User: What chemical problem does this site on spore protein YabP from Paenibacillus pose for an 83-residue, three-helix minibinder? Here are the two chains.
Target, YabP: MSELQKKQKQQDVKLTNRKLLELTGVTKVESFDNQLFLLNTELGMLTVTGHNLHMKHLSLEQGLVAIEGSIQSLAYSDGASANKGKGLLGKLFR
Starting binder: SELERRYEAQLRQVQEENEREGNNPALEALIDLERRALAQLRRARAAGDGERARASAANFTSFRNVLYEERDRIRRRRRRRRQ

Predicted structure:
């Protein structure tokens, strides 16, 4: 049995026309504004960047998030822990 | 604005109810998200930043909807326990 099977928690990412991003497996909204969302997910911290971003839908019970706006990037922070995420958090709070 | 003041008062009421009833952590998280969105909205309006204000208002509305849904779920659970 591999460690990858234990980490293959279900997460789907659907991006429609770079305007609507629908995610599953989201456990917490760590930070948000009109250019960036920082999400804690089953597969790690996920940074979504763009313009005119807002939360369209949220279900913490089901782990569902929908973000609407002009989506620019999605980036996972593999190896980053809460402590090692200082660089990402510093960019958010500068 | 008077609308912002009304929303702040309603949010405070929800927070006070949650505190009286044991501080449900899901409600605490949702209250925090709505409060942060409202603060962002207020700042964006004061700065005359229409793009930020629109995005903050949309975030506020989404977090508010989710908060009330969760509160309703908790209230239904409490009604069943009173029997």

Advisor: The site mixes greasy side chains, such as target Phe32, Met55, Leu58 and Leu60, with strand backbone whose polar groups want hydrogen-bond partners, and acidic Glu61 lies at one edge. A binder must cover the grease without burying those polar groups unsatisfied. In the starting model, helix 2 sets Leu30, Leu33 and Ala37 against the target, with Arg36 and Gln40 hydrogen-bonding to its backbone. Helix 3 adds Asn59, Ser62, Phe63 and Val66. Everything here, structures and outcomes alike, is a model's prediction and not a laboratory measurement. A change is carried forward only if it is predicted to improve binding; otherwise the next step returns to the best design so far.

User: Take three helix 3 replacements together: Arg52 to Lys, Ala55 to Tyr and Asn59 to Met. Is the binder predicted to bind more or less avidly?

Advisor: Less avidly, by the prediction. Asn59 touched target His54 and hydrogen-bonded to the backbone of Met55. Met59 reaches Phe32, Phe37 and His54 but cannot make that hydrogen bond, which may be the cost. Tyr55 does gain a hydrogen bond to target Asn52, while Lys52 loses Arg52's packing on Asn34.

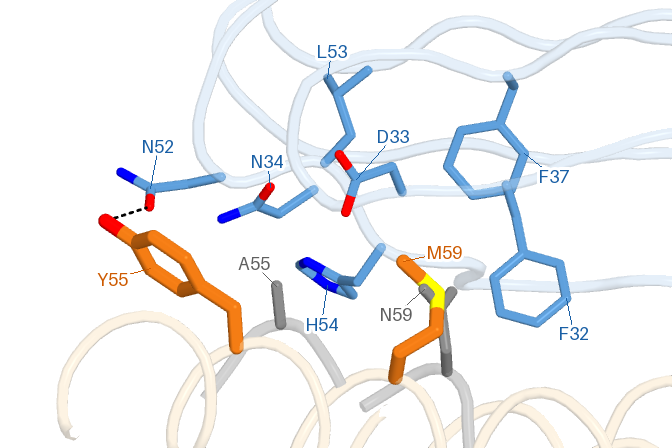
Asn59 to Met and Ala55 to Tyr near target Phe32, Asn34, Asn52 and His54, with old side chains gray, new ones orange and the target blue. Only one of the repeated predictions is pictured each time, with dashes for its possible hydrogen bonds; the discussion ignores those that don't recur across predictions.

User: If we make Leu30 to Glu on helix 2, with Ala55 to Leu and Phe63 to Tyr on helix 3, do we lose predicted affinity?

Advisor: Yes, predicted affinity falls a long way. Glu30 still lies against target Leu60 and even hydrogen-bonds to its backbone, Leu55 touches Asn34 and Asn52, and Tyr63 keeps Phe32 and Met55 but not Leu58. A likely reason is that charge and added polarity suit this greasy surface poorly, though the three changes can't be separated.

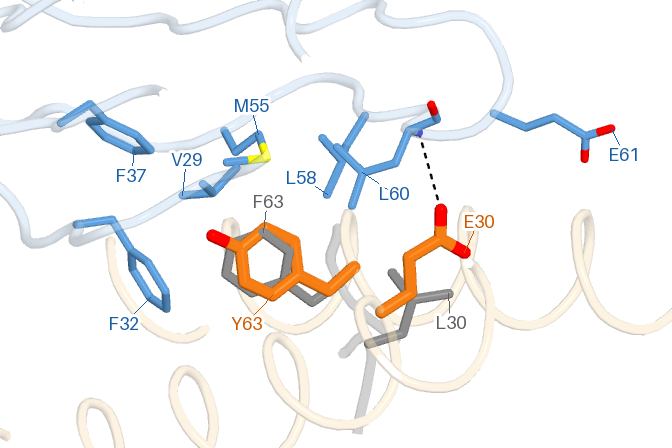
Phe63 to Tyr and Leu30 to Glu near target Phe32, Met55, Leu58 and Leu60.

User: What's the predicted verdict on Leu33 to Ile with Gln40 to Leu, both on helix 2?

Advisor: Unfavourable, with much weaker binding expected; the model no longer places the binder with any confidence. Leu33 had covered target Val29 and Phe32, and Gln40 had packed on Phe32 while hydrogen-bonding to its backbone. Leu40 has no polar group to replace that bond, a plausible part of the loss.

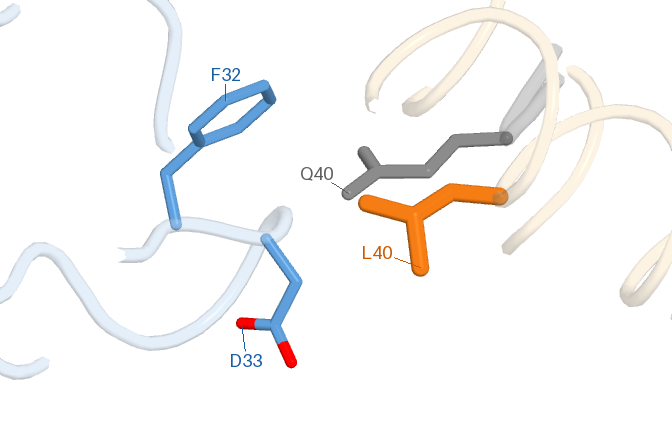
Gln40 to Leu beside target Phe32 and Asp33.

User: Is predicted binding worse or better with Ala55 to Gln and Asn59 to Gln?

Advisor: Better, so this pair is carried forward as the best design so far. The binder shifts on the target. Gln59 still touches His54, adds Phe32, and hydrogen-bonds to the backbone of Leu53 instead of Met55. Gln55 stays against Asn34, as Ala55 did. Perhaps the longer side chain at 59 helps by combining reach with polarity, but the two replacements came together.

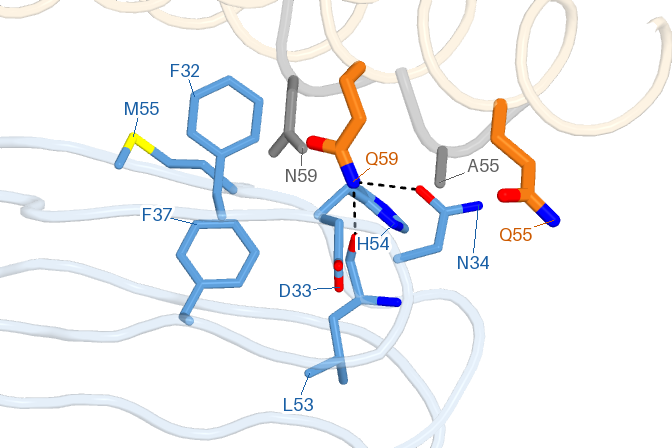
Asn59 to Gln and Ala55 to Gln near target Phe32, Asn34, Leu53 and His54.

User: After Gln55 to Ala, Glu69 to Pro and Arg77 to Glu, all on helix 3, is the binder predicted to bind more or less avidly?

Advisor: Far less avidly, it seems, and the predicted docking dissolves. Gln55 had touched target Asn34, Glu69 had only grazed Lys56 and His57, and Arg77 had formed a salt bridge with Glu61. Glu77 would put negative charge near negative charge, a likely contributor, though this step can't single it out.

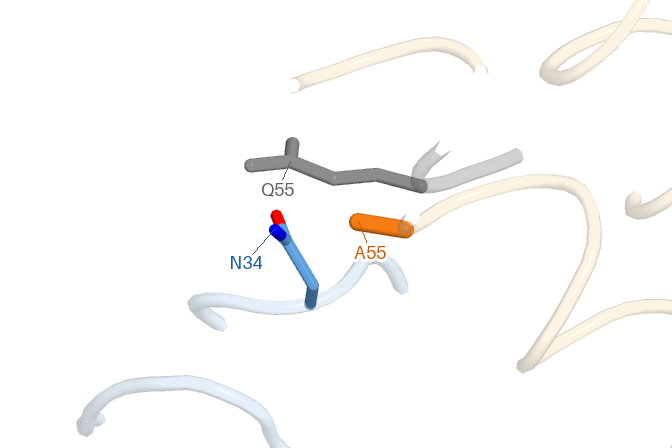
Gln55 to Ala beside target Asn34.

User: If we make Leu30 to Pro on helix 2 and Glu70 to Arg on helix 3, do we lose predicted affinity?

Advisor: Yes, by a large margin. Arg70 looks good on paper: it gains a salt bridge with target Glu61 and a hydrogen bond to Ser59. Pro30 even keeps Leu30's contact with Leu58. But proline disrupts helices, and that probably outweighs the new contacts.

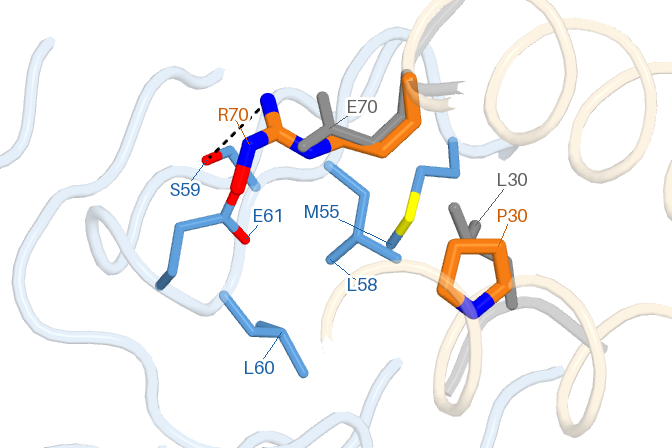
Glu70 to Arg and Leu30 to Pro near target Leu58, Ser59, Leu60 and Glu61.

User: What's the predicted verdict on three larger side chains: Ala37 to Tyr on helix 2, with Ser62 to Leu and Val66 to Trp on helix 3?

Advisor: Strongly unfavourable: much weaker binding is expected, with no reliable placement of the binder. Ala37 had sat on target Phe32, Ser62 on His54, and Val66 across Met55, Lys56, His57 and Leu58. The added bulk probably doesn't fit where the helices already lie close, but which replacement does the harm is unknown.

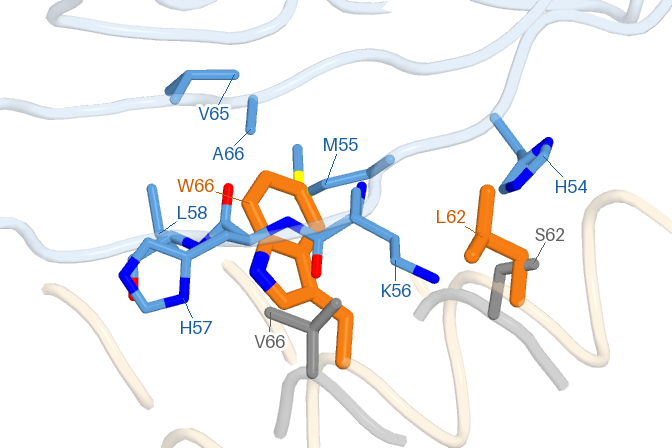
Val66 to Trp and Ser62 to Leu, laid onto the earlier design's pose, near target His54, Met55, His57 and Leu58.

User: Is predicted binding worse or better with Gln15 to Arg on helix 1, plus Gln55 to His and Val66 to Ile on helix 3?

Advisor: Neither; it comes out about the same, so the best design so far stands. Residue 15 doesn't touch the target before or after. His55 keeps Asn34 and gains a hydrogen bond to target Asn52, while Ile66 holds His57 and Leu58 but loses Met55 and Lys56. Elsewhere, Arg36 loses its hydrogen bond to the backbone of Val29. Gains and losses may simply offset each other.

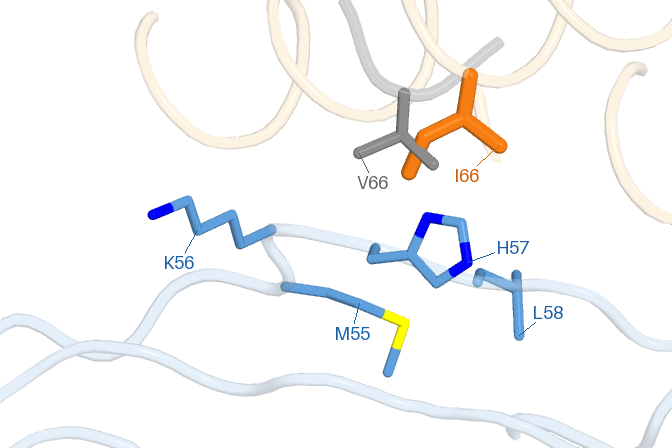
Val66 to Ile near target Met55, Lys56, His57 and Leu58.

User: After Gln59 to His, Glu69 to Lys and Arg77 to Trp on helix 3, is the binder predicted to bind more or less avidly?

Advisor: Much less avidly, by the prediction, and the modelled complex is no longer trustworthy. At stake were Gln59's contacts with target Phe32 and His54, its hydrogen bond to the backbone of Leu53, and Arg77's salt bridge with Glu61. Trp77 carries no charge to answer Glu61, one possible reason among three changes.

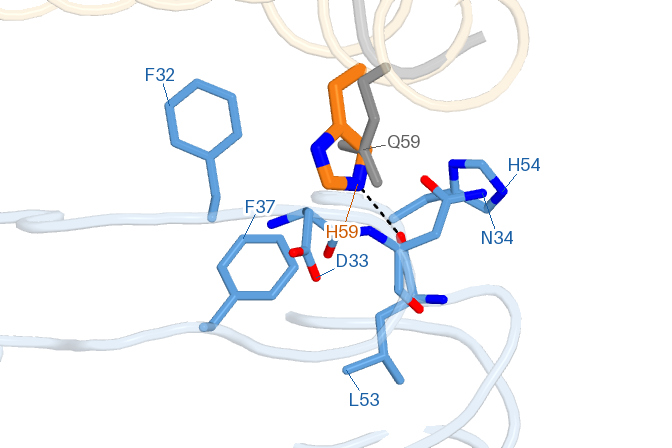
Gln59 to His near target Phe32, Leu53 and His54.

User: If we make Leu30 to Val and Arg36 to Pro on helix 2, and Gln59 to Gly on helix 3, do we lose predicted affinity?

Advisor: Yes, a great deal, and no dependable pose remains. Leu30 had covered target Leu58, and Arg36 had packed on Phe32 while hydrogen-bonding to the backbone of Val29 and Glu30. Proline and glycine both tend to weaken helices, and here they also remove two hydrogen-bonding side chains, so a collapse is unsurprising.

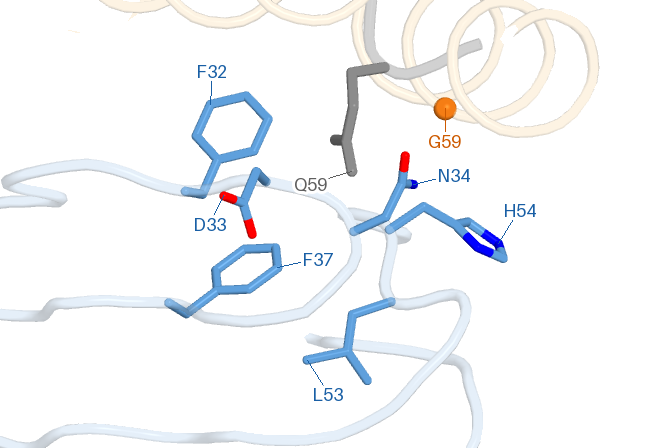
Gln59 to Gly near target Phe32, Leu53 and His54.

User: What's the predicted verdict on Ala26 to Ile and Arg36 to Lys on helix 2, with Phe63 to Ile on helix 3?

Advisor: Unfavourable, with far weaker binding expected. The binder shifts. Lys36 still packs on target Phe32 but loses Arg36's hydrogen bonds to the backbone of Val29 and Glu30, a likely cost. Ile26 only brushes Leu60, and Ile63 keeps Phe63's contacts with Phe32 and Met55, though without the aromatic ring.

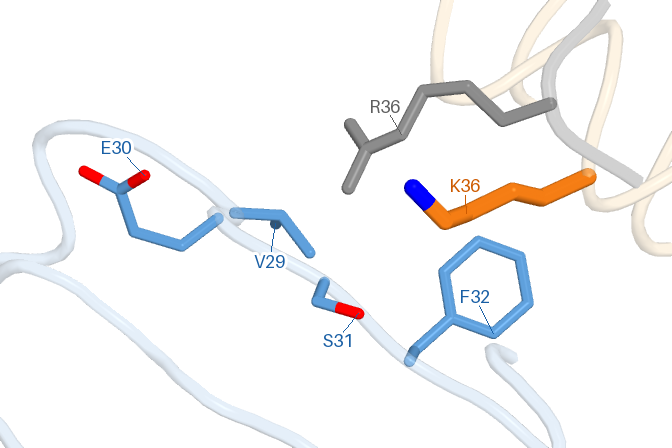
Arg36 to Lys near target Val29, Glu30 and Phe32.

User: Is predicted binding worse or better with just Glu69 to Pro and Arg77 to Glu?

Advisor: Worse, by a wide margin, and again the model can't settle the binder on its site. Since Gln55 is untouched here, its earlier change to Ala isn't needed for the failure. Reversing the charge opposite target Glu61 and putting proline in a helix are both plausible culprits.

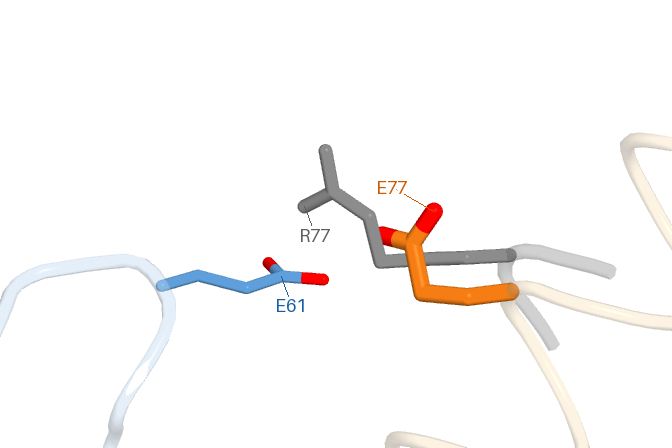
Arg77 to Glu, laid onto the earlier design's pose, beside target Glu61.

User: After Arg36 to Asn on helix 2 and Phe63 to Tyr on helix 3, is the binder predicted to bind more or less avidly?

Advisor: Far less avidly, it seems. Tyr63 gains a hydrogen bond to the backbone of target Phe32, but Asn36 no longer reaches the target, and the binder shifts, costing Gln40 its own hydrogen bond to Phe32's backbone. Asn is shorter than Arg and uncharged, which probably explains the lost reach.

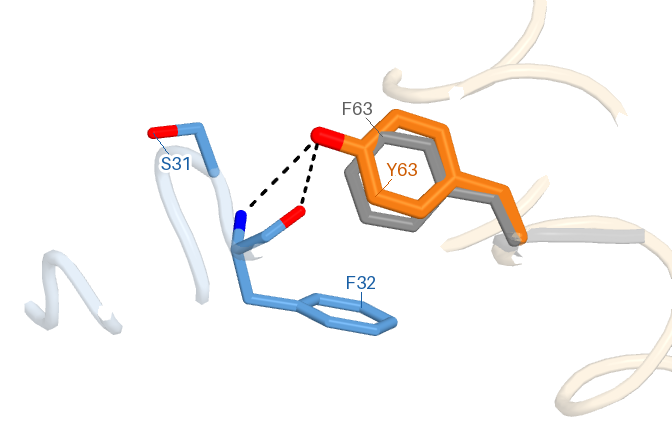
Phe63 to Tyr near target Ser31 and Phe32, with the old binder laid onto the new pose.

User: If we make Glu16 to Ala on helix 1, Ala26 to Gln on helix 2 and Val66 to Ile on helix 3, do we lose predicted affinity?

Advisor: No, we are predicted to gain it, and this becomes the best design so far. Ala26 had rested on target Leu60; Gln26 instead hydrogen-bonds to the backbone of Glu61. Ile66 keeps Met55, His57 and Leu58, and residue 16 stays clear of the target. The polar side chain at 26 may be what helps, as Val66 to Ile appeared earlier in a set with no net gain, but nothing isolates it.

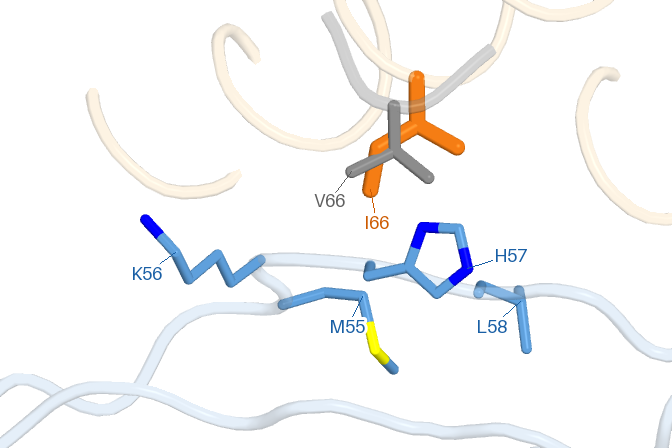
Val66 to Ile near target Met55, Lys56, His57 and Leu58.

User: What's the predicted verdict on Leu33 to Glu on helix 2, with Gln59 to Met and Phe63 to Met on helix 3?

Advisor: Very unfavourable: binding is expected to be far weaker, with the pose left undefined. Leu33 had covered target Val29 and Phe32, Phe63 had covered Phe32 and Met55, and Gln59 had hydrogen-bonded to the backbone of Leu53 and Met55. A charged Glu33 facing greasy side chains is a likely problem, though not the only candidate.

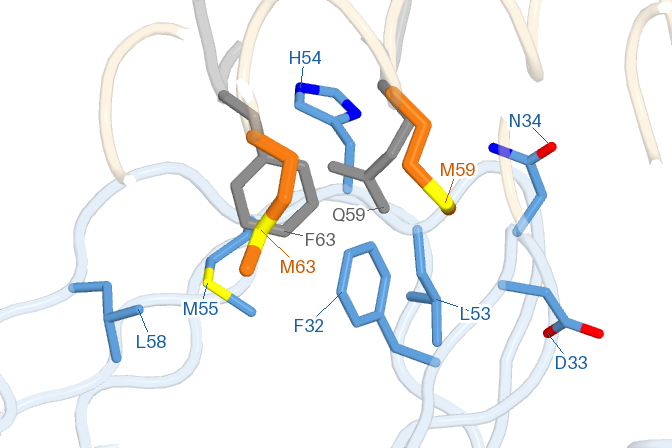
Gln59 to Met and Phe63 to Met near target Phe32, Leu53, His54 and Met55.

User: Is predicted binding worse or better with Leu11 to Ile on helix 1 and Glu69 to Pro on helix 3?

Advisor: Worse, though not drastically. Neither position touches the target, before or after. What disappears is Gln59's hydrogen bond to the backbone of target Leu53, so proline may be disturbing helix 3 from a distance.

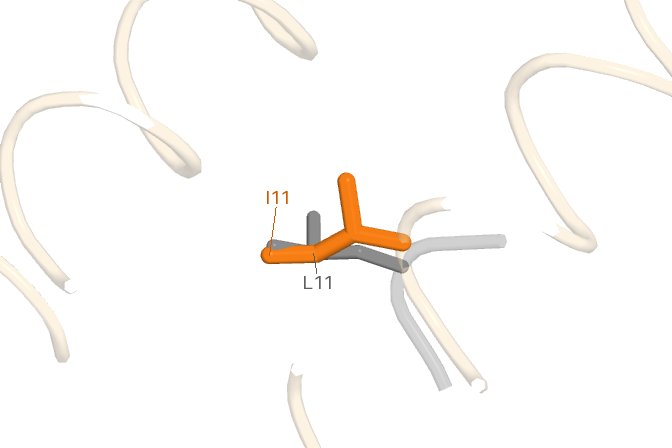
Leu11 to Ile, with no target residue close enough to be drawn.

User: After Glu34 to Met and Arg45 to Asn on helix 2, and Glu70 to Asp on helix 3, is the binder predicted to bind more or less avidly?

Advisor: More avidly, by the prediction, and the set is carried forward. Residues 34 and 45 don't touch the target. Glu70 had held its negative charge close to target Glu61; the shorter Asp70 only grazes Leu58, which may ease the repulsion. Some hydrogen bonds to Asn34 and Met55 vanish, so the contacts explain the gain only in part.

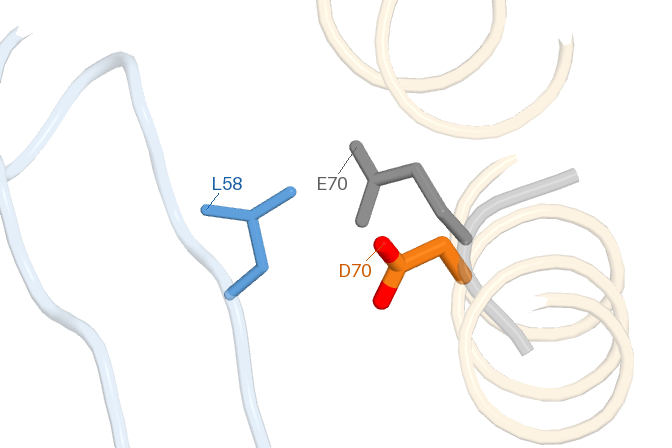
Glu70 to Asp beside target Leu58.

User: Which design ends up as the overall best, and what does it carry?

Advisor: This last one, predicted to bind far better than the start. It carries Glu16 to Ala, Ala26 to Gln, Glu34 to Met, Arg45 to Asn, Ala55 to Gln, Asn59 to Gln, Val66 to Ile and Glu70 to Asp.
Final binder: SELERRYEAQLRQVQAENEREGNNPQLEALIDLMRRALAQLRRANAAGDGERARQSAAQFTSFRNILYEDRDRIRRRRRRRRQ

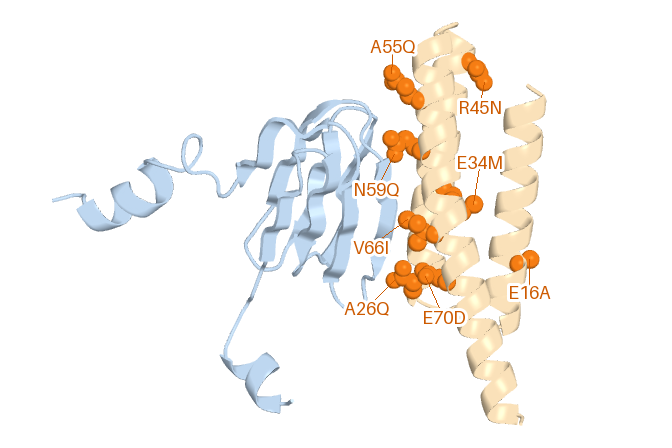
The whole final complex, target pale blue and binder pale orange, with the side chains that differ from the start as orange spheres.

User: So what does this target want from a binder?

Advisor: The predictions favor a greasy core with polar side chains around it. On helix 2, keep Leu30 and Leu33 over target Leu58, Val29 and Phe32, and keep Ala37 small. On helix 3, keep Phe63 on Phe32 and Met55; Tyr, Ile and Met there all appear in losing sets. Ile66 is tolerated, while Trp66 appears only in a failure.

The strand backbone wants partners: Arg36 for Val29 and Glu30, Gln40 for Phe32, Gln59 for Leu53, and probably Gln26 for Leu58 and Leu60. Lys, Asn and Pro at 36 all come with large predicted losses, as do Met, His and Gly at 59 in the later designs. Position 55 looks more forgiving, with Gln or His both acceptable.

Avoid proline within the helices, and avoid negative charge crowding target Glu61. Arg77 seems worth keeping, although its salt bridge is absent from the final interface. Most of these replacements were made in groups, so each lesson is a lead, not a proof.